Student: The target is an anti-sigma factor antagonist from the Terrabacteria group: MGLEVNMCIKQDTVFTRFKGELDEMSVTDIRAKLCEILRKYDVKNIVFNMRDLSFMDSTGIGMIIGRYNQVKEKCGKIILCDLNQNIEKIIVMSGLLKICTLRDSEASARWFLGL

The starting minibinder has 64 residues: MTEAEKLKKTIEEENFDADSLKFLFEFFKNMGLSLKLFIEVLKEMPLNKEQKEALEEFEKIAAQ

Backbone model:
């Protein structure tokens, strides 16, 4: 069961859509791609679409924390959207809502960001 | 990878500062993961002043 990732850049925001499992086996590739996008493009916000995310562990949590550190230096935001009940529980218990914004959908995230 | 190796890799590859360590420690605590493992991993890593201060707080919390 790996991870499939779709990324789309609109203005200063990268939309990252997960399908599968966000764990130690998958996180290295995502980190590398997002770091390159943040370095190469004028991008400051990340929207993580978690609709099709089936699993996430501490390495996935760590990857999100690492991206928050990068975007906050650019005064950007991390938005999490389309959480299923299982992933929402993990996100709430992790404390990530202190540093990320939760939205129902990508449309709501776009509205929040003025896109 | 062992759980210790995963944690060390995360801290190193994400270049975690003291605040990031606090977030990840809170995740371990709230999820019921091993705080002893977290602390043991940090004790084996080169830490700056702020990271060492965070580790001291983690040790106090784990002792409760």
């Amino acid at each position: 069961m790996g991870l499939e990732v779709n990324m789309c850049i609109k203005q200063d925001t990268v939309f990252t859509r997960f399908k599968g499992e966000l764990d130690e086996m998958s996180v290295t590739d995502i980190r590398a791609k997002l770091c390159e996008i943040l370095r190469k493009y004028d991008v400051k916000n990340i929207v993580f679409n978690m609709r099709d995310l089936s699993f996430m562990d501490s390495t996935g949590i760590g990857m999100i924390i690492g991206r928050y550190n990068q975007v906050k230096e650019k005064c950007g935001k991390i938005i999490l959207c389309d959480l299923n009940q299982n992933i929402e529980k993990i996100i709430v218990m992790s404390g990530l809502l202190k540093i990320c914004t939760l939205r129902d959908s990508e449309a709501s995230a776009r509205w929040f960001l003025g896109l | 990878m062992t759980e210790a190796e995963k944690l060390k890799k995360t801290i190193e590859e994400e270049n975690f500062d003291a605040d990031s360590l606090k977030f990840l420690f809170e995740f371990f605590k709230n999820m019921g993961l091993s705080l002893k493992l977290f602390i043991e991993v940090l004790k084996e890593m080169p830490l700056n002043k702020e990271q060492k201060e965070a580790l001291e707080e983690f040790e106090k919390i784990a002792a409760q």

Where do they meet?

Tutor: Mostly along the target's helices. All structures and binding effects here are computed, not measured in a laboratory. On binder helix 1, Lys6 forms a salt bridge with target Glu24, Glu13 with target Arg31, and Glu14 with both Arg31 and Arg67. Phe16, in the following loop, rests on target Gly62 and Ile65.

On binder helix 2, Phe23 lies against target Lys98 and Ile99, Phe27 against Ser58, Ile61 and Ser94, and Met31 against Met93. Binder Ser20 and Asn30 hydrogen-bond to target Asn69 and the Met93 backbone, respectively.

Student: What does the first trial, Asp17Ser + Asn30Asp, do?

Tutor: It scores far below the start. Asp30 still touches target Met93 but loses the backbone hydrogen bond, plausibly because aspartate lacks asparagine's donor group. In the loop, Ser17 gives up a faint contact with target Asn69. Either change could be responsible, and the start remains the working design.

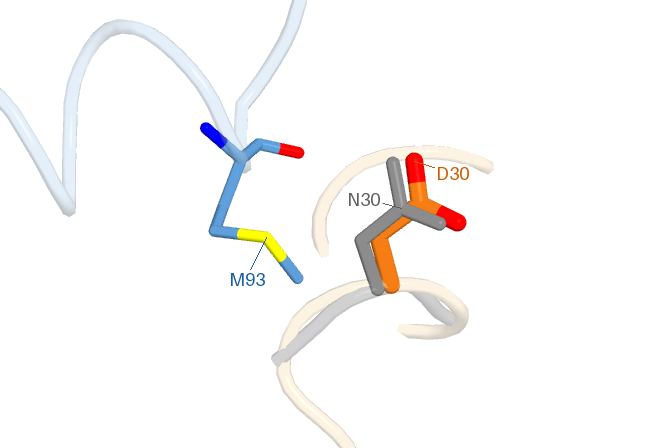
Asn30Asp beside target Met93, with the old side chain gray, the new one orange and the target blue. In every panel, a dashed line is a polar contact in that particular model; the text follows the consensus of the predictions, so the two can differ.

Student: And Lys6His + Thr10His, on helix 1?

Tutor: Predicted affinity falls sharply. His10 gains hydrogen bonds to target Arg31 and the Thr59 backbone, but His6 loses the Glu24 salt bridge, and binder Glu14 comes off target Gly62 and Gly66. The added bulk at position 10 may disturb its neighbors.

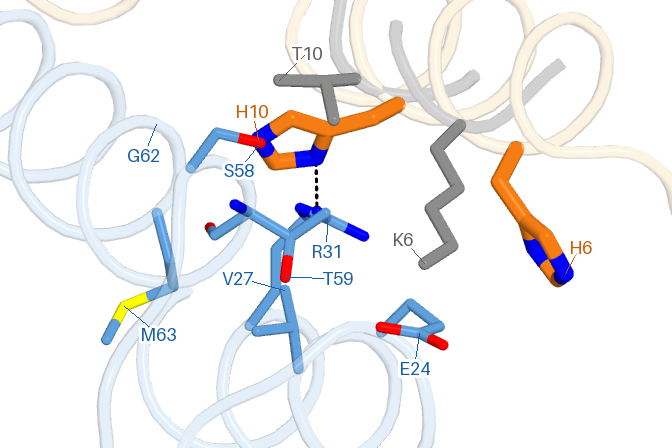
Lys6His and Thr10His near target Glu24, Arg31, Thr59 and Gly62.

Student: What about Lys9Leu + Glu14Thr?

Tutor: The pair is predicted to bind much worse. Leu9 finds target Glu24, Val27 and Thr59, and the Thr14 backbone bonds to target Asn69. However, both salt bridges from position 14 vanish, and binder Phe16 leaves Gly62 and Ile65 of the target. The gains apparently cannot repay those losses.

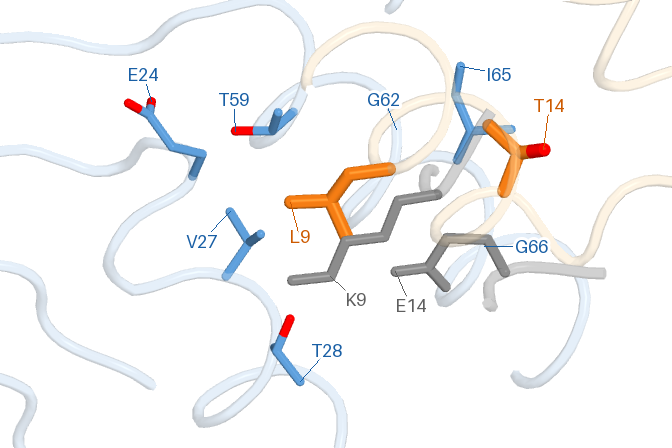
Lys9Leu and Glu14Thr with target Glu24, Val27, Thr59, Gly62 and Ile65.

Student: How does Glu14Ile + Leu24Lys fare?

Tutor: It scores far below the working design, and the binder cannot be placed reliably. Isoleucine cannot pair with the target's arginines, and Lys24 would bring a charge near its nonpolar Ile61 and Ile65. Both explanations are inferences from the earlier structure.

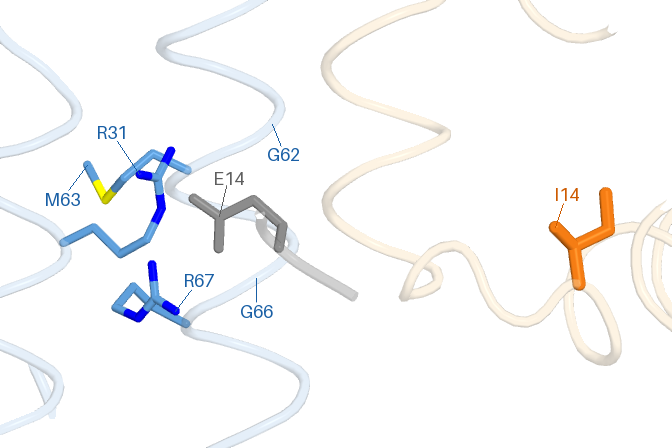
Glu14Ile overlaid on the earlier design's pose, near target Arg31, Gly62 and Arg67.

Student: What happens with Glu13Asp + Leu24Trp?

Tutor: Predicted affinity rises, and this becomes the working design. On helix 2, Leu24 only grazes the target, whereas Trp24 covers its Ser58, Gly62 and Ile65 and hydrogen-bonds to the Ser58 backbone. Glycine leaves room for a broad ring, and tryptophan's ring NH is a donor, which probably suits this spot. Binder Phe28 also reaches Ser58. Asp13 keeps the bridge to target Arg31 and now nestles against it, so the credit may be shared.

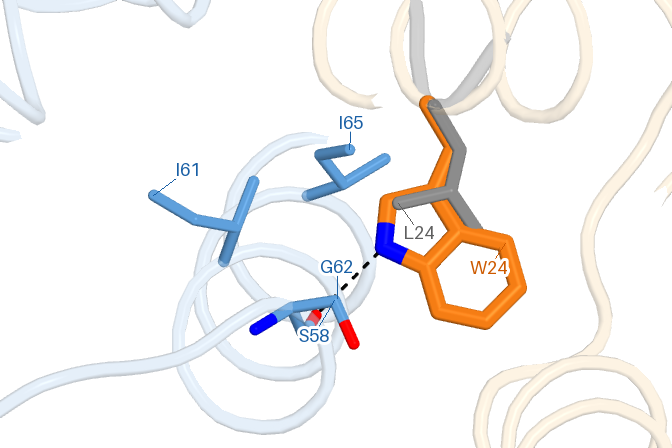
Leu24Trp among target Ser58, Ile61, Gly62 and Ile65.

Student: And Phe16Thr + Phe23Met?

Tutor: The predicted effect is strongly negative, with no trustworthy placement. In the working design both rings touch target Ile65, with Phe16 also on Gly62 and Phe23 on Lys98 and Ile99. Replacing both may remove too much nonpolar contact.

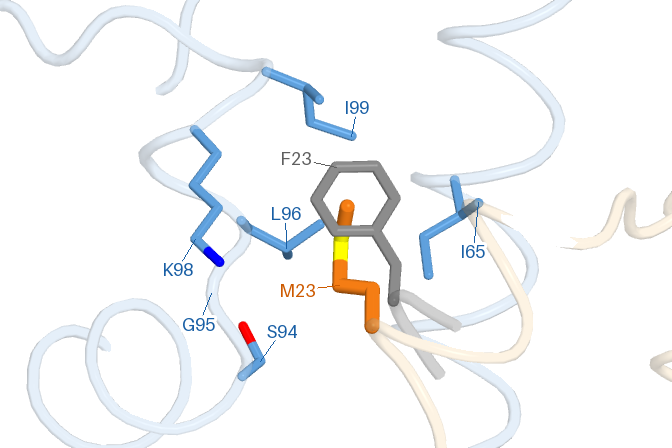
Phe23Met with target Ile65, Gly95, Lys98 and Ile99.

Student: What does Phe16Lys + Phe27Gln give?

Tutor: It is predicted to bind far worse, and the binder sits differently. Lys16 has no lasting contact, while Gln27 meets target Ile65 instead of Ser58, Ile61 and Ser94. Two flexible polar side chains seem unable to hold the arrangement the rings support.

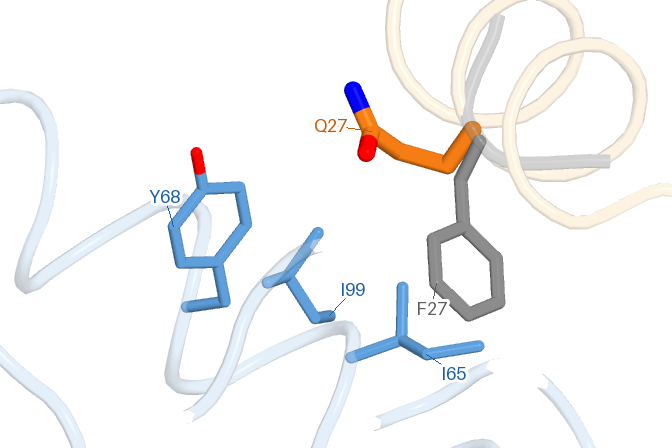
Phe27Gln near target Ile65, Tyr68 and Ile99, with the old binder overlaid on the new pose.

Student: How about Phe27Tyr + Phe58Leu?

Tutor: This scores above the working design, so both changes carry forward. Tyr27 touches the same target residues as Phe27, namely Ser58, Ile61 and Ser94. Binder position 58, on helix 4, has no persistent target contact before or after. The contacts do not explain the gain.

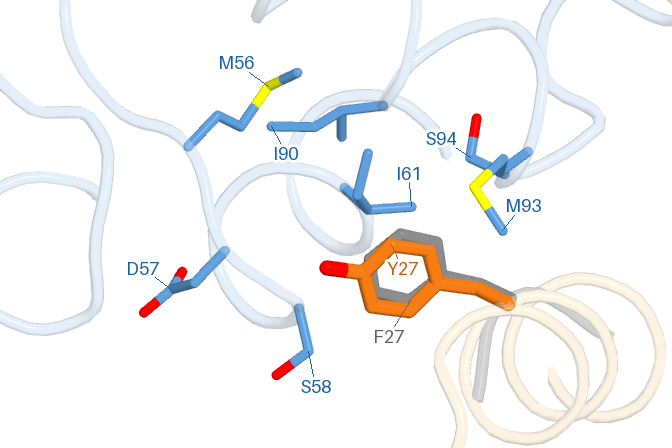
Phe27Tyr beside target Ser58, Ile61, Met93 and Ser94.

Student: What comes of Glu14Leu + Phe28Tyr?

Tutor: Predicted affinity falls steeply, and the binding arrangement is uncertain. Glu14 lies on target Arg31, Gly62 and Met63 and bridges both arginines. Leucine offers bulk without the charge, a likely cause, though altering binder Phe28 beside target Ser58 may contribute.

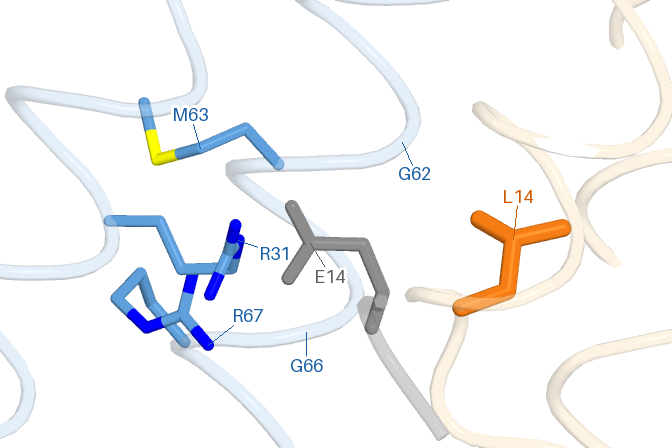
Glu14Leu superimposed on the earlier design's pose, with target Arg31, Met63 and Arg67.

Student: And Lys6Gly + Glu14Phe?

Tutor: That scores far lower, again without a dependable structure. The changes remove charged partners of target Glu24, Arg31 and Arg67, and glycine may also loosen helix 1.

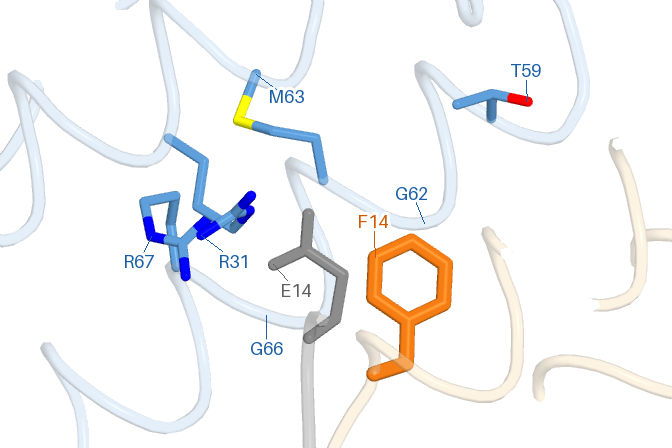
Glu14Phe placed on the earlier design's pose, near target Arg31, Gly62 and Arg67.

Student: What does Trp24Phe + Phe28Leu do?

Tutor: The predicted effect is negative. Phe24 still covers target Ser58, Gly62 and Ile65 but cannot donate the backbone hydrogen bond, and Leu28 loses touch with Ser58. Binder Asp13 and Glu14 also lose their bridges to target Arg31, although Asp13 picks up Arg67. The cost may be spread across both helices.

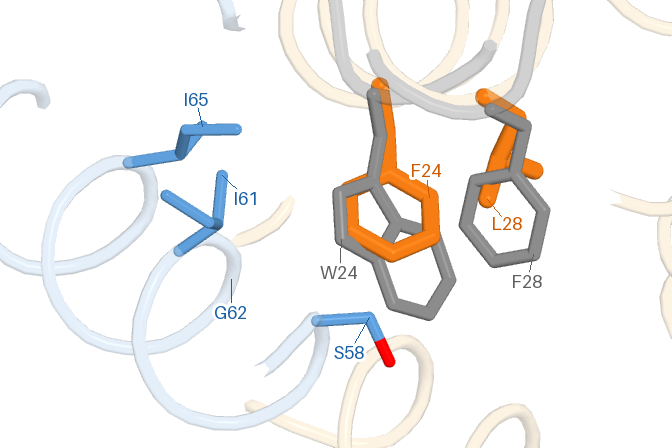
Trp24Phe and Phe28Leu with target Ser58, Ile61, Gly62 and Ile65.

Student: And Trp24Val + Phe28His, at the same positions?

Tutor: It is predicted to bind much worse than the working design. Val24 lacks the hydrogen bond and merely brushes target Ile65, while His28 makes no stable contact. Alongside the milder loss in the phenylalanine trial, this suggests that a broad ring matters at 24, though position 28 differs too.

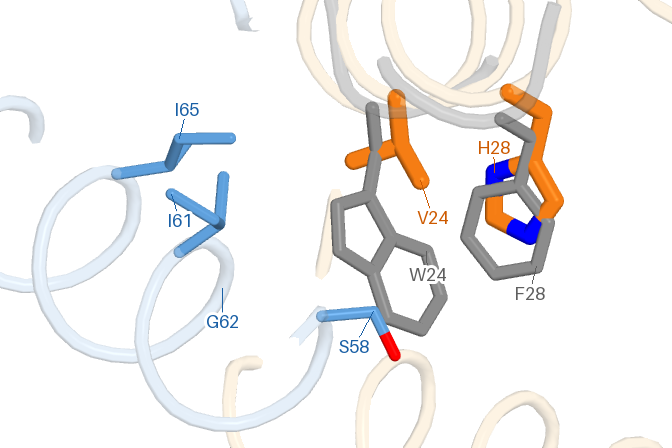
Trp24Val and Phe28His with target Ser58, Ile61, Gly62 and Ile65.

Student: How does Phe23Tyr + Tyr27Asp compare?

Tutor: Predicted affinity is about level, and the working design stays. Tyr23 keeps target Ile65 and Ile99 but not Gly95. Asp27 still touches target Ile61 and Ser94 and hydrogen-bonds to Ser58. Binder Phe28 leaves Ser58, while Met31 gains target Ile90 and Ser94. These shifts may cancel, so a ring at 27 appears dispensable here.

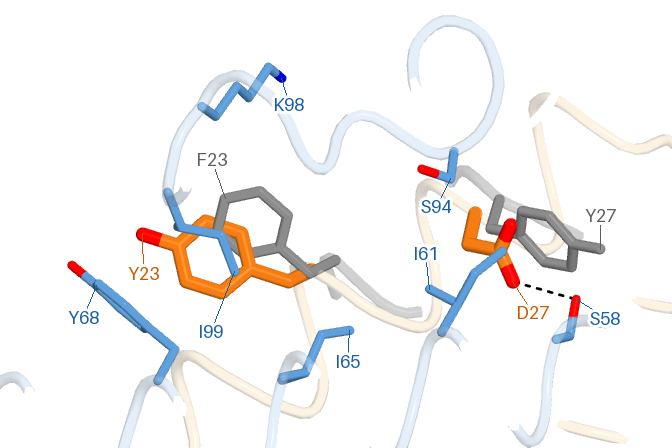
Phe23Tyr and Tyr27Asp near target Ser58, Ile61, Ile65, Ser94 and Ile99.

Student: What about Lys6Ile + Phe23Leu?

Tutor: The pair is predicted to bind better and joins the working design. Ile6 stays against target Glu24 without the salt bridge, and Leu23 keeps the ring's contacts with target Ile65, Gly95 and Ile99. Binder Glu26 now bridges to target Lys98, and Tyr27 bonds to the target's Ser58 backbone. Perhaps the smaller leucine lets helix 2 settle, outweighing a new approach of like charges between binder Lys9 and target Arg31.

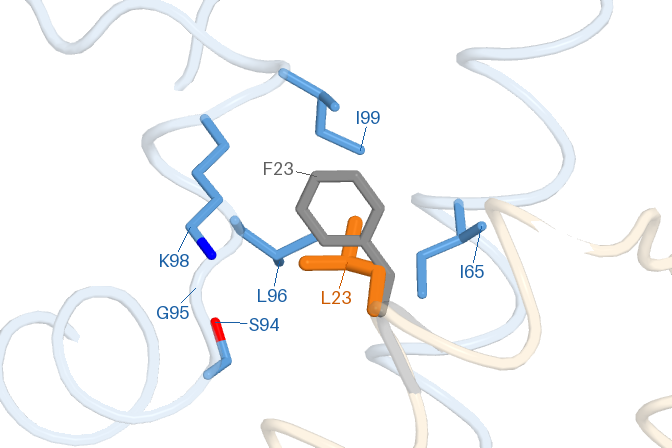
Phe23Leu among target Ile65, Gly95, Lys98 and Ile99.

Student: And Leu23Arg + Tyr27Trp?

Tutor: This scores far below the working design. Arg23 keeps only target Ile99, and its charge probably suits this nonpolar patch beside Lys98 poorly. Trp27 retains tyrosine's neighbors but loses the hydrogen bond to target Ser58.

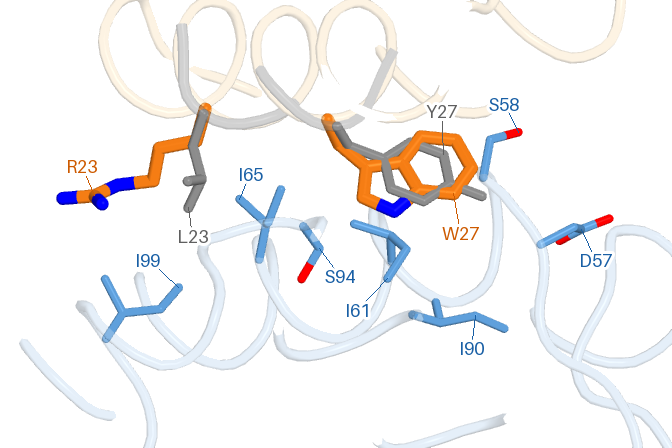
Leu23Arg and Tyr27Trp with target Ser58, Ile61, Ile65, Ser94 and Ile99.

Student: What follows from Asp13Ser + Glu14Val?

Tutor: A large fall in predicted affinity, with no reliable placement. Both acids facing target Arg31 are gone, along with the bridge to Arg67, which presumably leaves helix 1 poorly anchored.

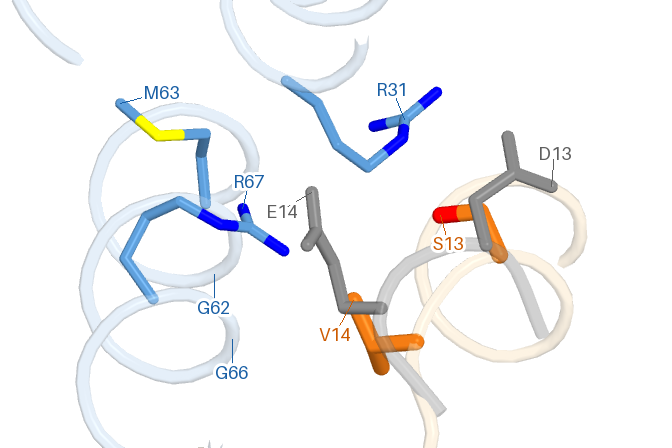
Asp13Ser and Glu14Val overlaid on the earlier design's pose, beside target Arg31 and Arg67.

Student: How does Ile6Arg + Asp17Met fare?

Tutor: It is predicted to bind worse. Arg6 restores a salt bridge to target Glu24, while Met17 loses aspartate's glancing contacts with target Asn69 and Lys72. The contacts offer little explanation, though aspartate may help shape the binder's loop.

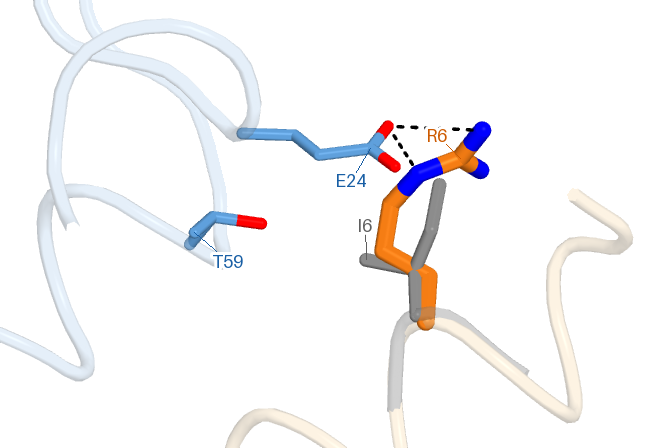
Ile6Arg near target Glu24 and Thr59.

Student: And Glu14Ser + Tyr27Trp?

Tutor: The predicted effect is strongly negative, and the binder's position is unresolved. Serine cannot replace glutamate's bridges to the target arginines, and Trp27 may again forfeit the bond to target Ser58. Neither change is kept.

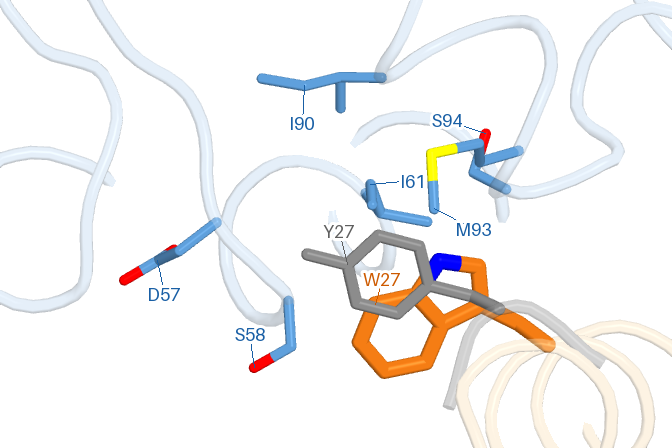
Tyr27Trp with target Ser58, Ile61, Met93 and Ser94.

Student: Which design is best overall?

Tutor: The one carrying Lys6Ile + Glu13Asp + Phe23Leu + Leu24Trp + Phe27Tyr + Phe58Leu. It is predicted to bind far better than the start, with a confidently modelled interface. Its sequence is: MTEAEILKKTIEDENFDADSLKLWFEYFKNMGLSLKLFIEVLKEMPLNKEQKEALEELEKIAAQ

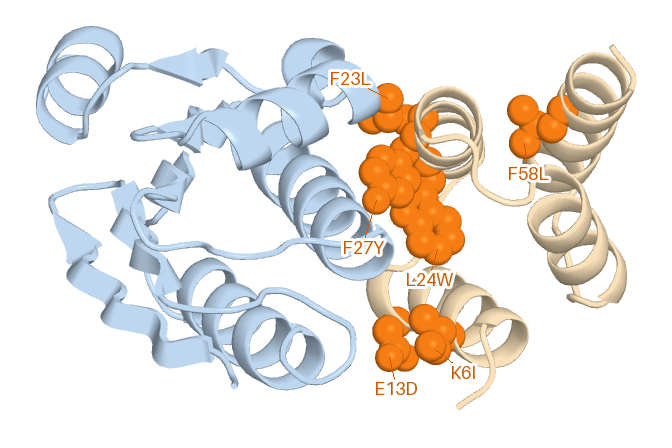
The whole final complex, with the target pale blue, the binder pale orange and side chains that differ from the start as orange spheres.

Student: What does this target want from a binder?

Tutor: The predictions favor acids facing target Arg31 and Arg67, above all Glu14, supported by Asp13 or Glu13. They also favor nonpolar cover around target Gly62 and Ile65, from Phe16, Leu23 and Trp24. Hydrogen bonds to the target backbone complete the fit, from Trp24 and Tyr27 to Ser58 and from Asn30 to Met93. Position 27 has some latitude, since aspartate is tolerated alongside Tyr23, and position 6 needs no salt bridge.

Because changes come in pairs, each individual role is an inference. Still, every trial replacing Glu14 scores far lower. The predictions also argue against polar replacements for Phe16, shrinking Trp24 and Phe28 together, positive charge at 23 or 24, and tryptophan at 27.